The target is the GrdX protein from Bacillota.

Target sequence: MSCIIFTNNPLIKDVFSSTYEIQFCEKDYIGVLETVRDKIHLGHILLSHPLAGSIKPNETPYRTILISKNKKNLDYNSLSIIESAITTARKFMENKMTPNWTDIALLDFQTVDFSLIEGILNNMTNFE

Starting nanobody sequence: DVQLVESGGGLVQPGGSLRLSCAASGFLGSIVIMSWFRQAPGKEREFIGAITVRSGTTYYAVSEKGRFTISRDNSKNTLYLQMNSLRPEDTAVYYCAALAVIIRGGRVNRFDYWGQGTLVTVSS

Predicted starting complex, target first:
């Protein structure tokens, strides 16, 4: 299945740029979500859940989302999911700012995000 | 498929400097991160720092800020650790590690490689 990977995680960019189309977002967590919402309005479909994983939106600085390469009519299911995700993420941000993490913590967050995407991509391959 | 060999360890006096090397060989195109770790006797393995191969971004453990510098020579496929202002607490076996990723038919496979280590002793 063809996909576009939207991410602010430099590890994802480094690992996957030779194999997948990467849109690297020089934006915070919310900025990545809003960028994907714009693409959904253009007819792309979510291929991964925008809040996938167990780390709270206000704790990790990194977010990676997969969308369809092909555009079609607006997918209301994808729009509903991304709008709910933005609302949820903003709610977490209202209560607590993302900490200034150490380098080791930043690398750990990047690696956890990579592991999540590795699992999602491998699951998609199994269904093709 | 990837082999890592550390060198440059030895005995050094407190306040001294030492440069460790890690030569990588084999299927090098799959390596995405190279790292330094250390392990003192009776302690857990401790992260020192890492460098991303493609972008050259470095990450350091807070405890080593300002004393240790990680660099990489792309032409020789060699990772370096420059250690300055060494202290007896820096005595450990120093390990090179690499994260490799191979993507075939859309399937992502992740591999971790480790060197055998090189001993650094900081003592009078």
């Amino acid at each position: 299945m063809s996909c576009i990977i939207f991410t602010n995680n430099p590890l994802i960019k480094d690992v996957f740029s030779s194999t997948y189309e990467i849109q690297f977002c020089e934006k915070d967590y919310i900025g990545v979500l809003e960028t994907v919402r714009d693409k959904i309005h253009l007819g792309h479909i979510l291929l991964s859940h925008p809040l996938a994983g167990s780390i709270k939106p206000n704790e990790t600085p990194y977010r990676t989302i997969l969308i369809s390469k092909n555009k079609k009519n607006l997918d209301y299911n994808s729009l509903s999911i991304i709008e709910s995700a933005i609302t949820t993420a903003r709610k977490f941000m209202e209560n607590k700012m993302t900490p200034n993490w150490t380098d080791i913590a930043l690398l750990d967050f990047q690696t956890v995000d990579f592991s999540l995407i590795e699992g999602i991509l491998n699951n998609m391959t199994n269904f093709e | 498929d990837v082999q890592l060999v550390e060198s440059g360890g030895g005995l050094v006096q407190p306040g001294g400097s030492l440069r460790l090397s890690c030569a990588a060989s084999g299927f090098l195109g799959s390596i995405v991160i190279m790292s330094w770790f250390r392990q003192a006797p009776g302690k857990e393995r401790e992260f020192i720092g890492a460098i991303t191969v493609r972008s050259g971004t470095t990450y350091y453990a807070v405890s080593e800020k300002g004393r240790f510098t990680i660099s990489r020579d792309n032409s020789k496929n060699t990772l370096y650790l420059q250690m300055n202002s060494l202290r007896p607490e820096d005595t450990a076996v120093y390990y090179c590690a690499a994260l490799a990723v191979i993507i075939r038919g859309g399937r992502v496979n992740r591999f971790d490689y480790w060197g055998q280590g090189t001993l650094v002793t900081v003592s009078s």

All structures and effects on binding described here were predicted by computation, not measured.

## Trial 1: I33E/Y59R

The binder's I33, in CDR1, lay against target L11, while Y59, in CDR2, touched target D103 and L107 and hydrogen-bonded to Q110. Compared with the starting design, I33E/Y59R produced far looser predicted binding. The variant could not be placed reliably on the target. Introducing charges beside leucines was probably costly, though neither mutation was tested alone.

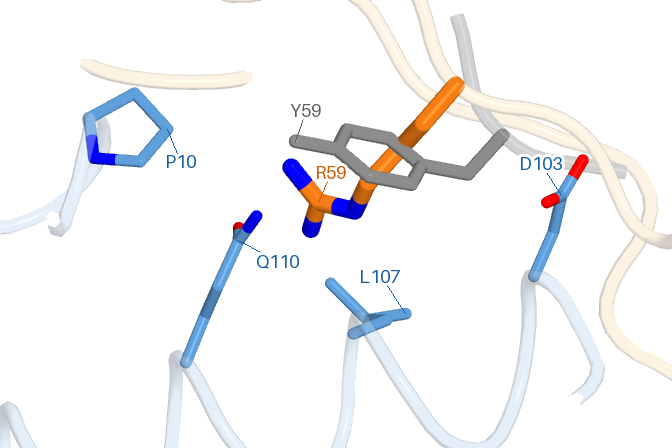
Y59R is shown with target P10, D103, L107 and Q110 (old side chain gray, new one orange, target residues blue). The close-ups each come from a single predicted structure, whose polar contacts are dashed; the description keeps to bonds found in a majority of the models.

## Trial 2: R107N

In CDR3, R107 rested on target N122 and hydrogen-bonded to N126. The prediction for R107N was impaired binding. No dependable structure emerged, but asparagine may have been too short to reach the same partners.

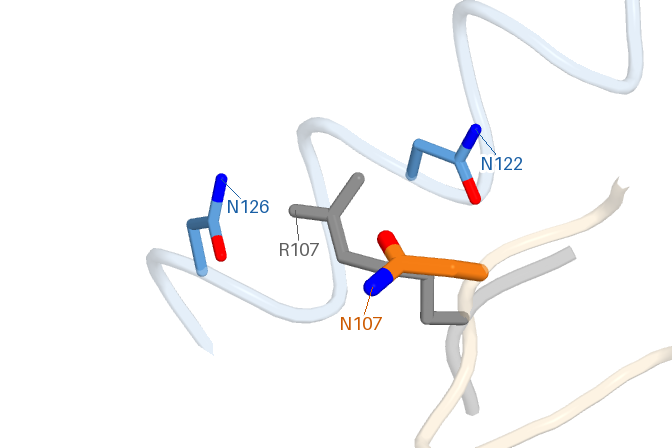
R107N is shown with target N122 and N126.

## Trial 3: V32I

V32, in CDR1, contacted target V15. After V32I, the computed affinity was lower than that of the starting design. Isoleucine still touched V15, so the contacts did not explain the loss; perhaps its extra methyl group fitted poorly.

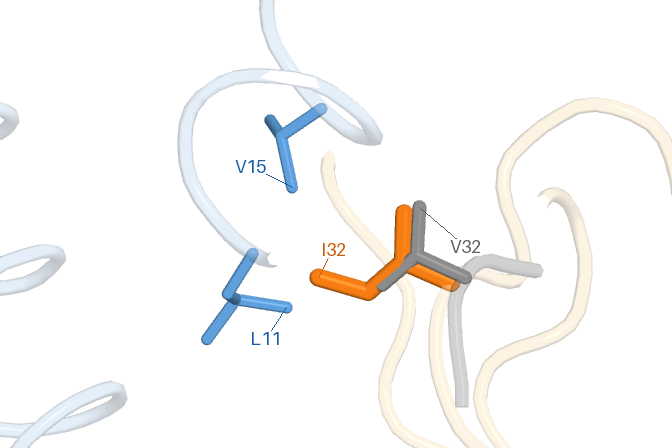
V32I is shown with target L11 and V15.

## Trial 4: R110S

R110, in CDR3, leaned on target F114 and hydrogen-bonded to S115. Modeling suggested that, upon R110S, the binder gained affinity, and this variant became the best design so far. Serine kept the F114 contact and exchanged the bond to S115 for backbone and side-chain hydrogen bonds with target E118. Arginine might seem the natural partner for a glutamate, but the smaller residue probably let the loop's backbone settle closer.

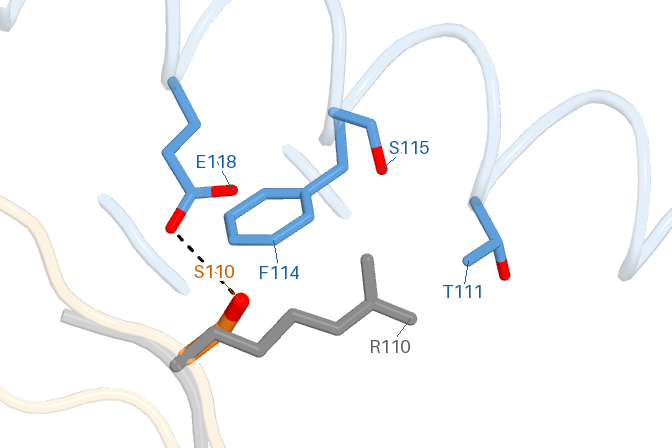
R110S is shown with target T111, F114, S115 and E118.

## Trial 5: V101I/I103L/N109H

Within CDR3, V101 sat against target V15 and F114, I103 met F16 and T19, and N109 grazed E118. Relative to the best design so far, V101I/I103L/N109H produced much looser predicted binding. The bound arrangement was uncertain. Positions 101 and 103 stayed hydrophobic, so side-chain shape may have mattered, although the histidine could also have been responsible.

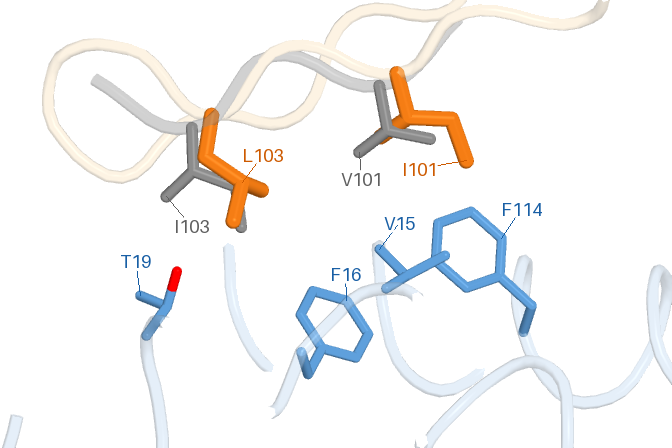
I103L and V101I are shown with target V15, F16, T19 and F114.

## Trial 6: V32I/I33L/R54W

The binder's V32 and I33 touched target V15 and L11, respectively, and R54, in CDR2, lay against target D14. For V32I/I33L/R54W, the model indicated severely impaired binding, with no trustworthy placement. V32I had already been unfavorable alone, and replacing a positive charge beside D14 with a bulky ring may have added to the cost.

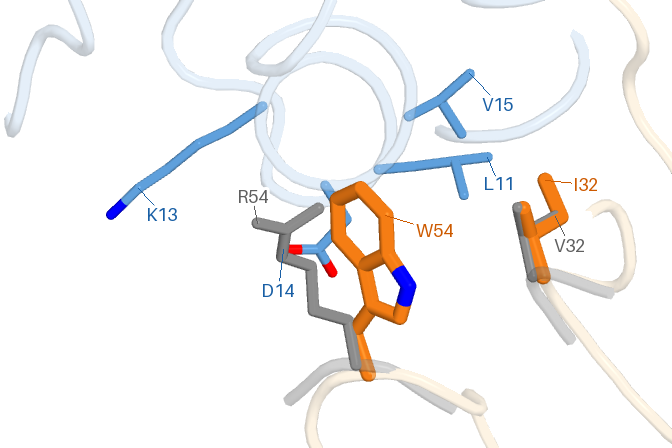
R54W and V32I are shown with target L11, K13, D14 and V15.

## Trial 7: V32N/R107S/N109R

Binder V32 contacted target V15, R107 rested on N122, and N109 only brushed E118. After V32N/R107S/N109R, the expected affinity was far lower, and the new contacts could not be established. Plausibly, polar asparagine suited V15 poorly, while serine at 107, like asparagine earlier, lacked arginine's reach.

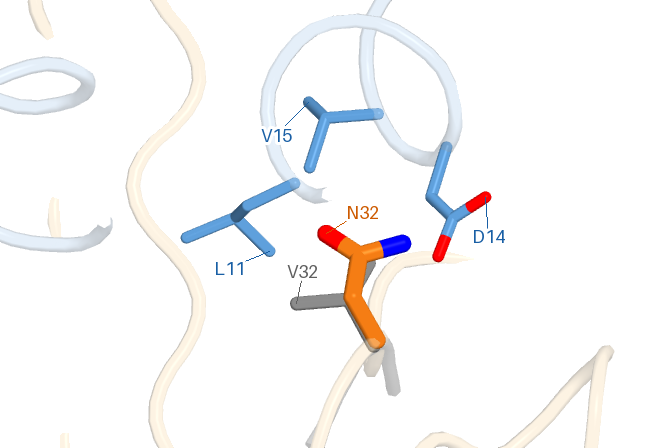
V32N, overlaid on the earlier design's pose, is shown with target L11, D14 and V15.

## Trial 8: G29S/R54K

G29, in CDR1, had no consistent contact with the target, whereas R54 touched target D14. Upon G29S/R54K, the binder was predicted to gain affinity, and both mutations were carried forward with R110S. Lysine stayed against D14 and added a hydrogen bond to that residue's backbone; S29 remained without a steady partner. The new bond, made with the positive charge preserved, offered a likely explanation, but serine might also have helped by stiffening CDR1.

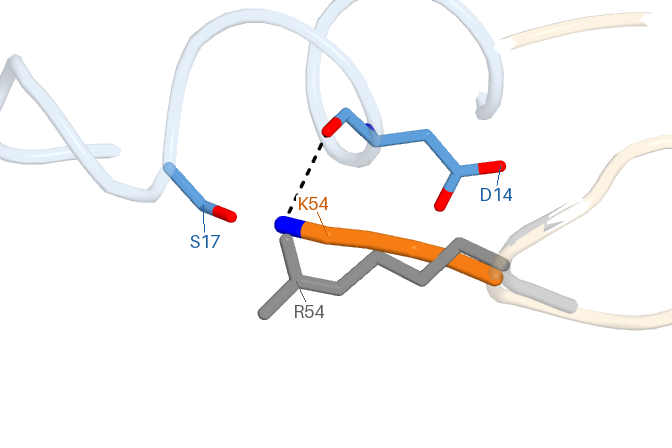
R54K is shown with target D14 and S17.

## Trial 9: K54E/V101M/G106V

The binder's K54 engaged target D14, V101 touched V15 and F114, and G106, in CDR3, skimmed Y20, N122 and T125. Against the best design so far, K54E/V101M/G106V gave far looser modeled binding and no reliable complex. Repulsion between glutamate and D14, crowding by methionine and loss of glycine's flexibility were all possible causes.

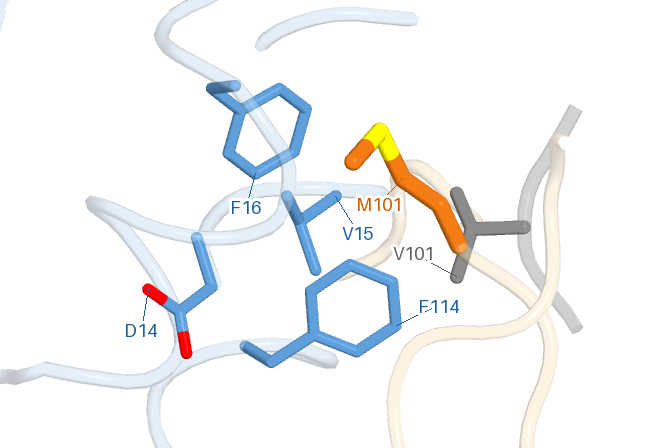
V101M, overlaid on the earlier design's pose, is shown with target D14, V15, F16 and F114.

## Trial 10: S55D

S55, in CDR2, hydrogen-bonded to target D14. The computed result for S55D was impaired binding. The hydrogen bond disappeared, and the new aspartate lay close to D14. A serine hydroxyl can donate a hydrogen bond to a carboxylate, whereas another carboxylate repels it, which probably accounted for the loss.

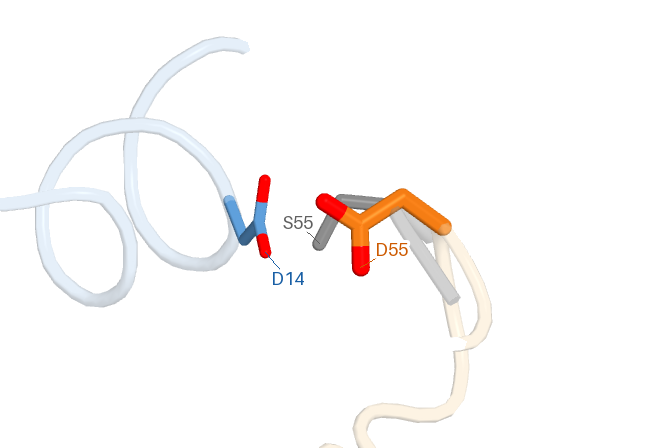
S55D is shown with target D14.

## Trial 11: S55Y/T58N/G106Q

In CDR2, S55 bonded to target D14 and T58 grazed D103; in CDR3, G106 lightly touched target Y20, N122 and T125. After S55Y/T58N/G106Q, the predicted affinity was much lower. The binder's position was unresolved, but tyrosine may have been too large to reproduce serine's bond, and glutamine may have disturbed the CDR3 loop.

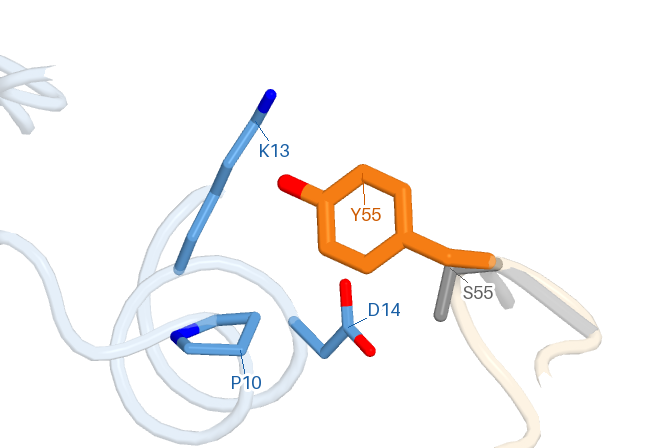
S55Y, overlaid on the earlier design's pose, is shown with target P10, K13 and D14.

## Trial 12: A50G/Y59M/I103V

A50, in CDR2, brushed target L107. Binder Y59 lay on target D103 and L107 and bonded to Q110, while binder I103 met F16 and T19. Modeling suggested that, upon A50G/Y59M/I103V, the binder lost a great deal of affinity. No convincing complex formed. Each mutation reduced side-chain size, so poorer packing was a reasonable inference.

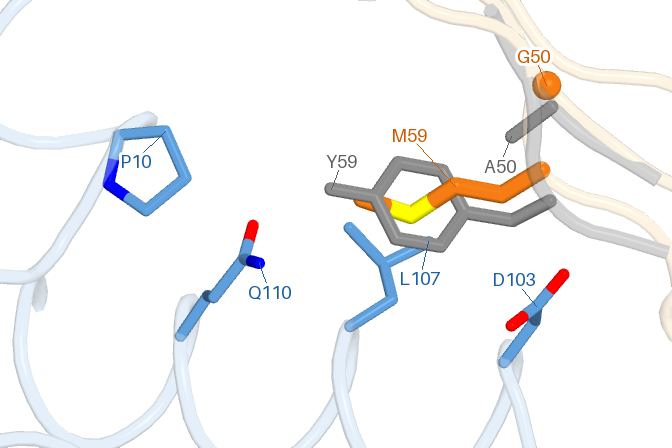
Y59M and A50G are shown with target P10, D103, L107 and Q110.

## Trial 13: Y59F/I103L/G106V

These mutations again altered the binder's Y59, beside target D103, L107 and Q110; I103, against F16 and T19; and G106, near Y20, N122 and T125. Compared with the best design so far, Y59F/I103L/G106V produced far looser computed binding, leaving the contacts uncertain. Phenylalanine lacks a hydroxyl to offer Q110, but I103L and G106V had each appeared in other unfavorable combinations, so the cause could not be isolated.

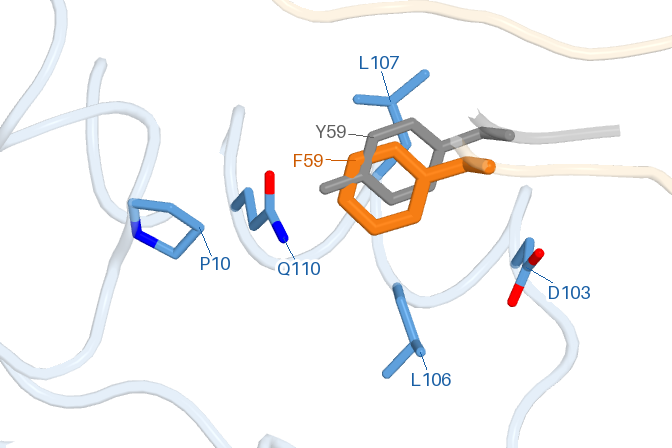
Y59F is shown with target P10, D103, L106, L107 and Q110.

## Trial 14: N109R/S110N

Binder N109 scarcely touched target E118, while S110 hydrogen-bonded to it and contacted F114. The prediction for N109R/S110N was impaired binding. Arginine still only grazed E118. Asparagine kept the F114 contact and a side-chain bond to E118 but lost the backbone bond, supporting the idea that this bond needed a small residue at 110. A contribution from N109R remained possible.

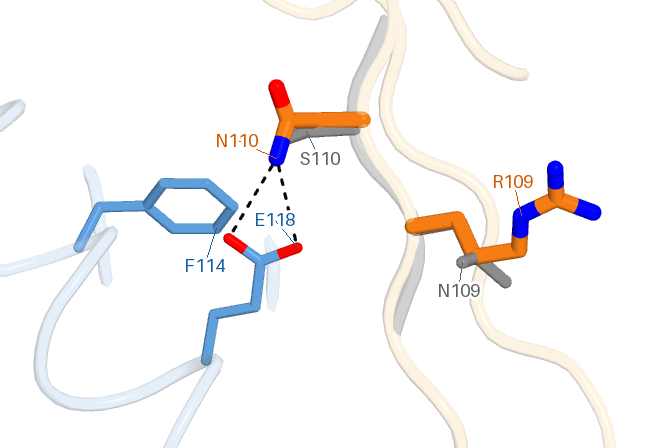
S110N and N109R are shown with target F114 and E118.

## Trial 15: L28V/M34Q/L99F

L28 and M34, in CDR1, and L99, in CDR3, all lacked persistent target contacts. After L28V/M34Q/L99F, the modeled affinity was higher, and the variant became the best design so far. F99 now reached target F114, while V28 and Q34 made no steady contact. Packing between the aromatic rings was the likeliest benefit, although indirect effects of the CDR1 mutations could not be excluded.

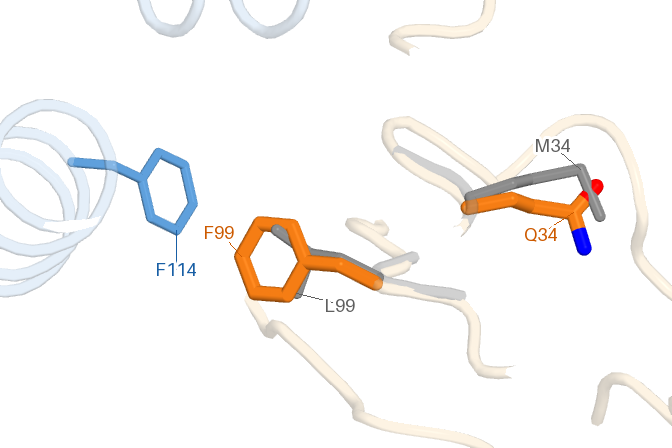
L99F and M34Q are shown with target F114.

## Trial 16: V32T/I33Y/S110N

The binder's V32 touched target V15, I33 touched L11, and S110 engaged F114 and E118. Upon V32T/I33Y/S110N, the binder was predicted to lose much of its affinity. Threonine still met V15, but tyrosine contacted target L107 instead of L11, and asparagine again lacked the backbone bond to E118. Elsewhere, binder K54 lost a hydrogen bond it had by then formed with target S17, Y59 parted from L107, and I103 from T19. Such scattered losses suggested a shift of the whole binder, perhaps driven by the bulky tyrosine.

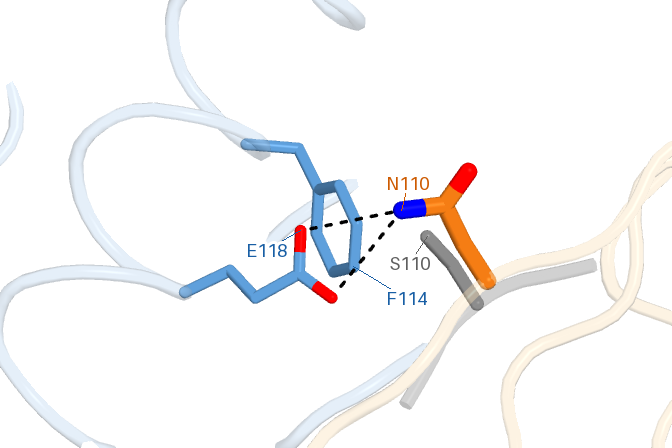
S110N is shown with target F114 and E118.

## The overall best design

The variant from trial 15 ranked highest, with far better predicted binding than the start. It carried L28V/G29S/M34Q/R54K/L99F/R110S.

Final sequence: DVQLVESGGGLVQPGGSLRLSCAASGFVSSIVIQSWFRQAPGKEREFIGAITVKSGTTYYAVSEKGRFTISRDNSKNTLYLQMNSLRPEDTAVYYCAAFAVIIRGGRVNSFDYWGQGTLVTVSS

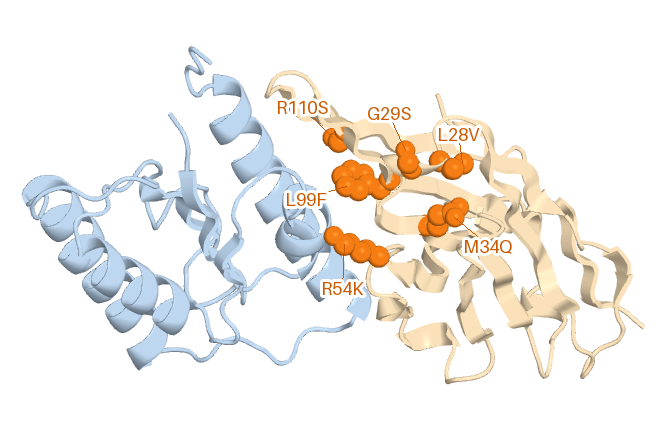
The final complex is shown with the target pale blue, the binder pale orange and side chains that differ from the start as orange spheres.

## What the predictions favored

On this largely helical site, the predictions favored closely fitted hydrophobic side chains: binder V32 and I33 against target V15 and L11, and binder V101, I103 and V108 across target V15, F16, F114 and L121. An aromatic residue at 99 extended the packing on F114. Binder Y59 covered target D103 and L107 and bonded to Q110, supported by framework F47, Y60 and V62 along target T102 to I104. Those framework residues and V108 were never varied.

Among polar binder positions, the predictions favored lysine at 54 and a small hydrogen-bond donor at 55 beside target D14, a long arginine at 107 against N122, and serine at 110 for bonding to E118. They argued most directly against a negative charge at 55, enlargement of V32 and shortening of R107. With less certainty, because the mutations came in groups, they also disfavored charge or bulk at 33, reshaping V101 or I103, and replacing Y59 or G106.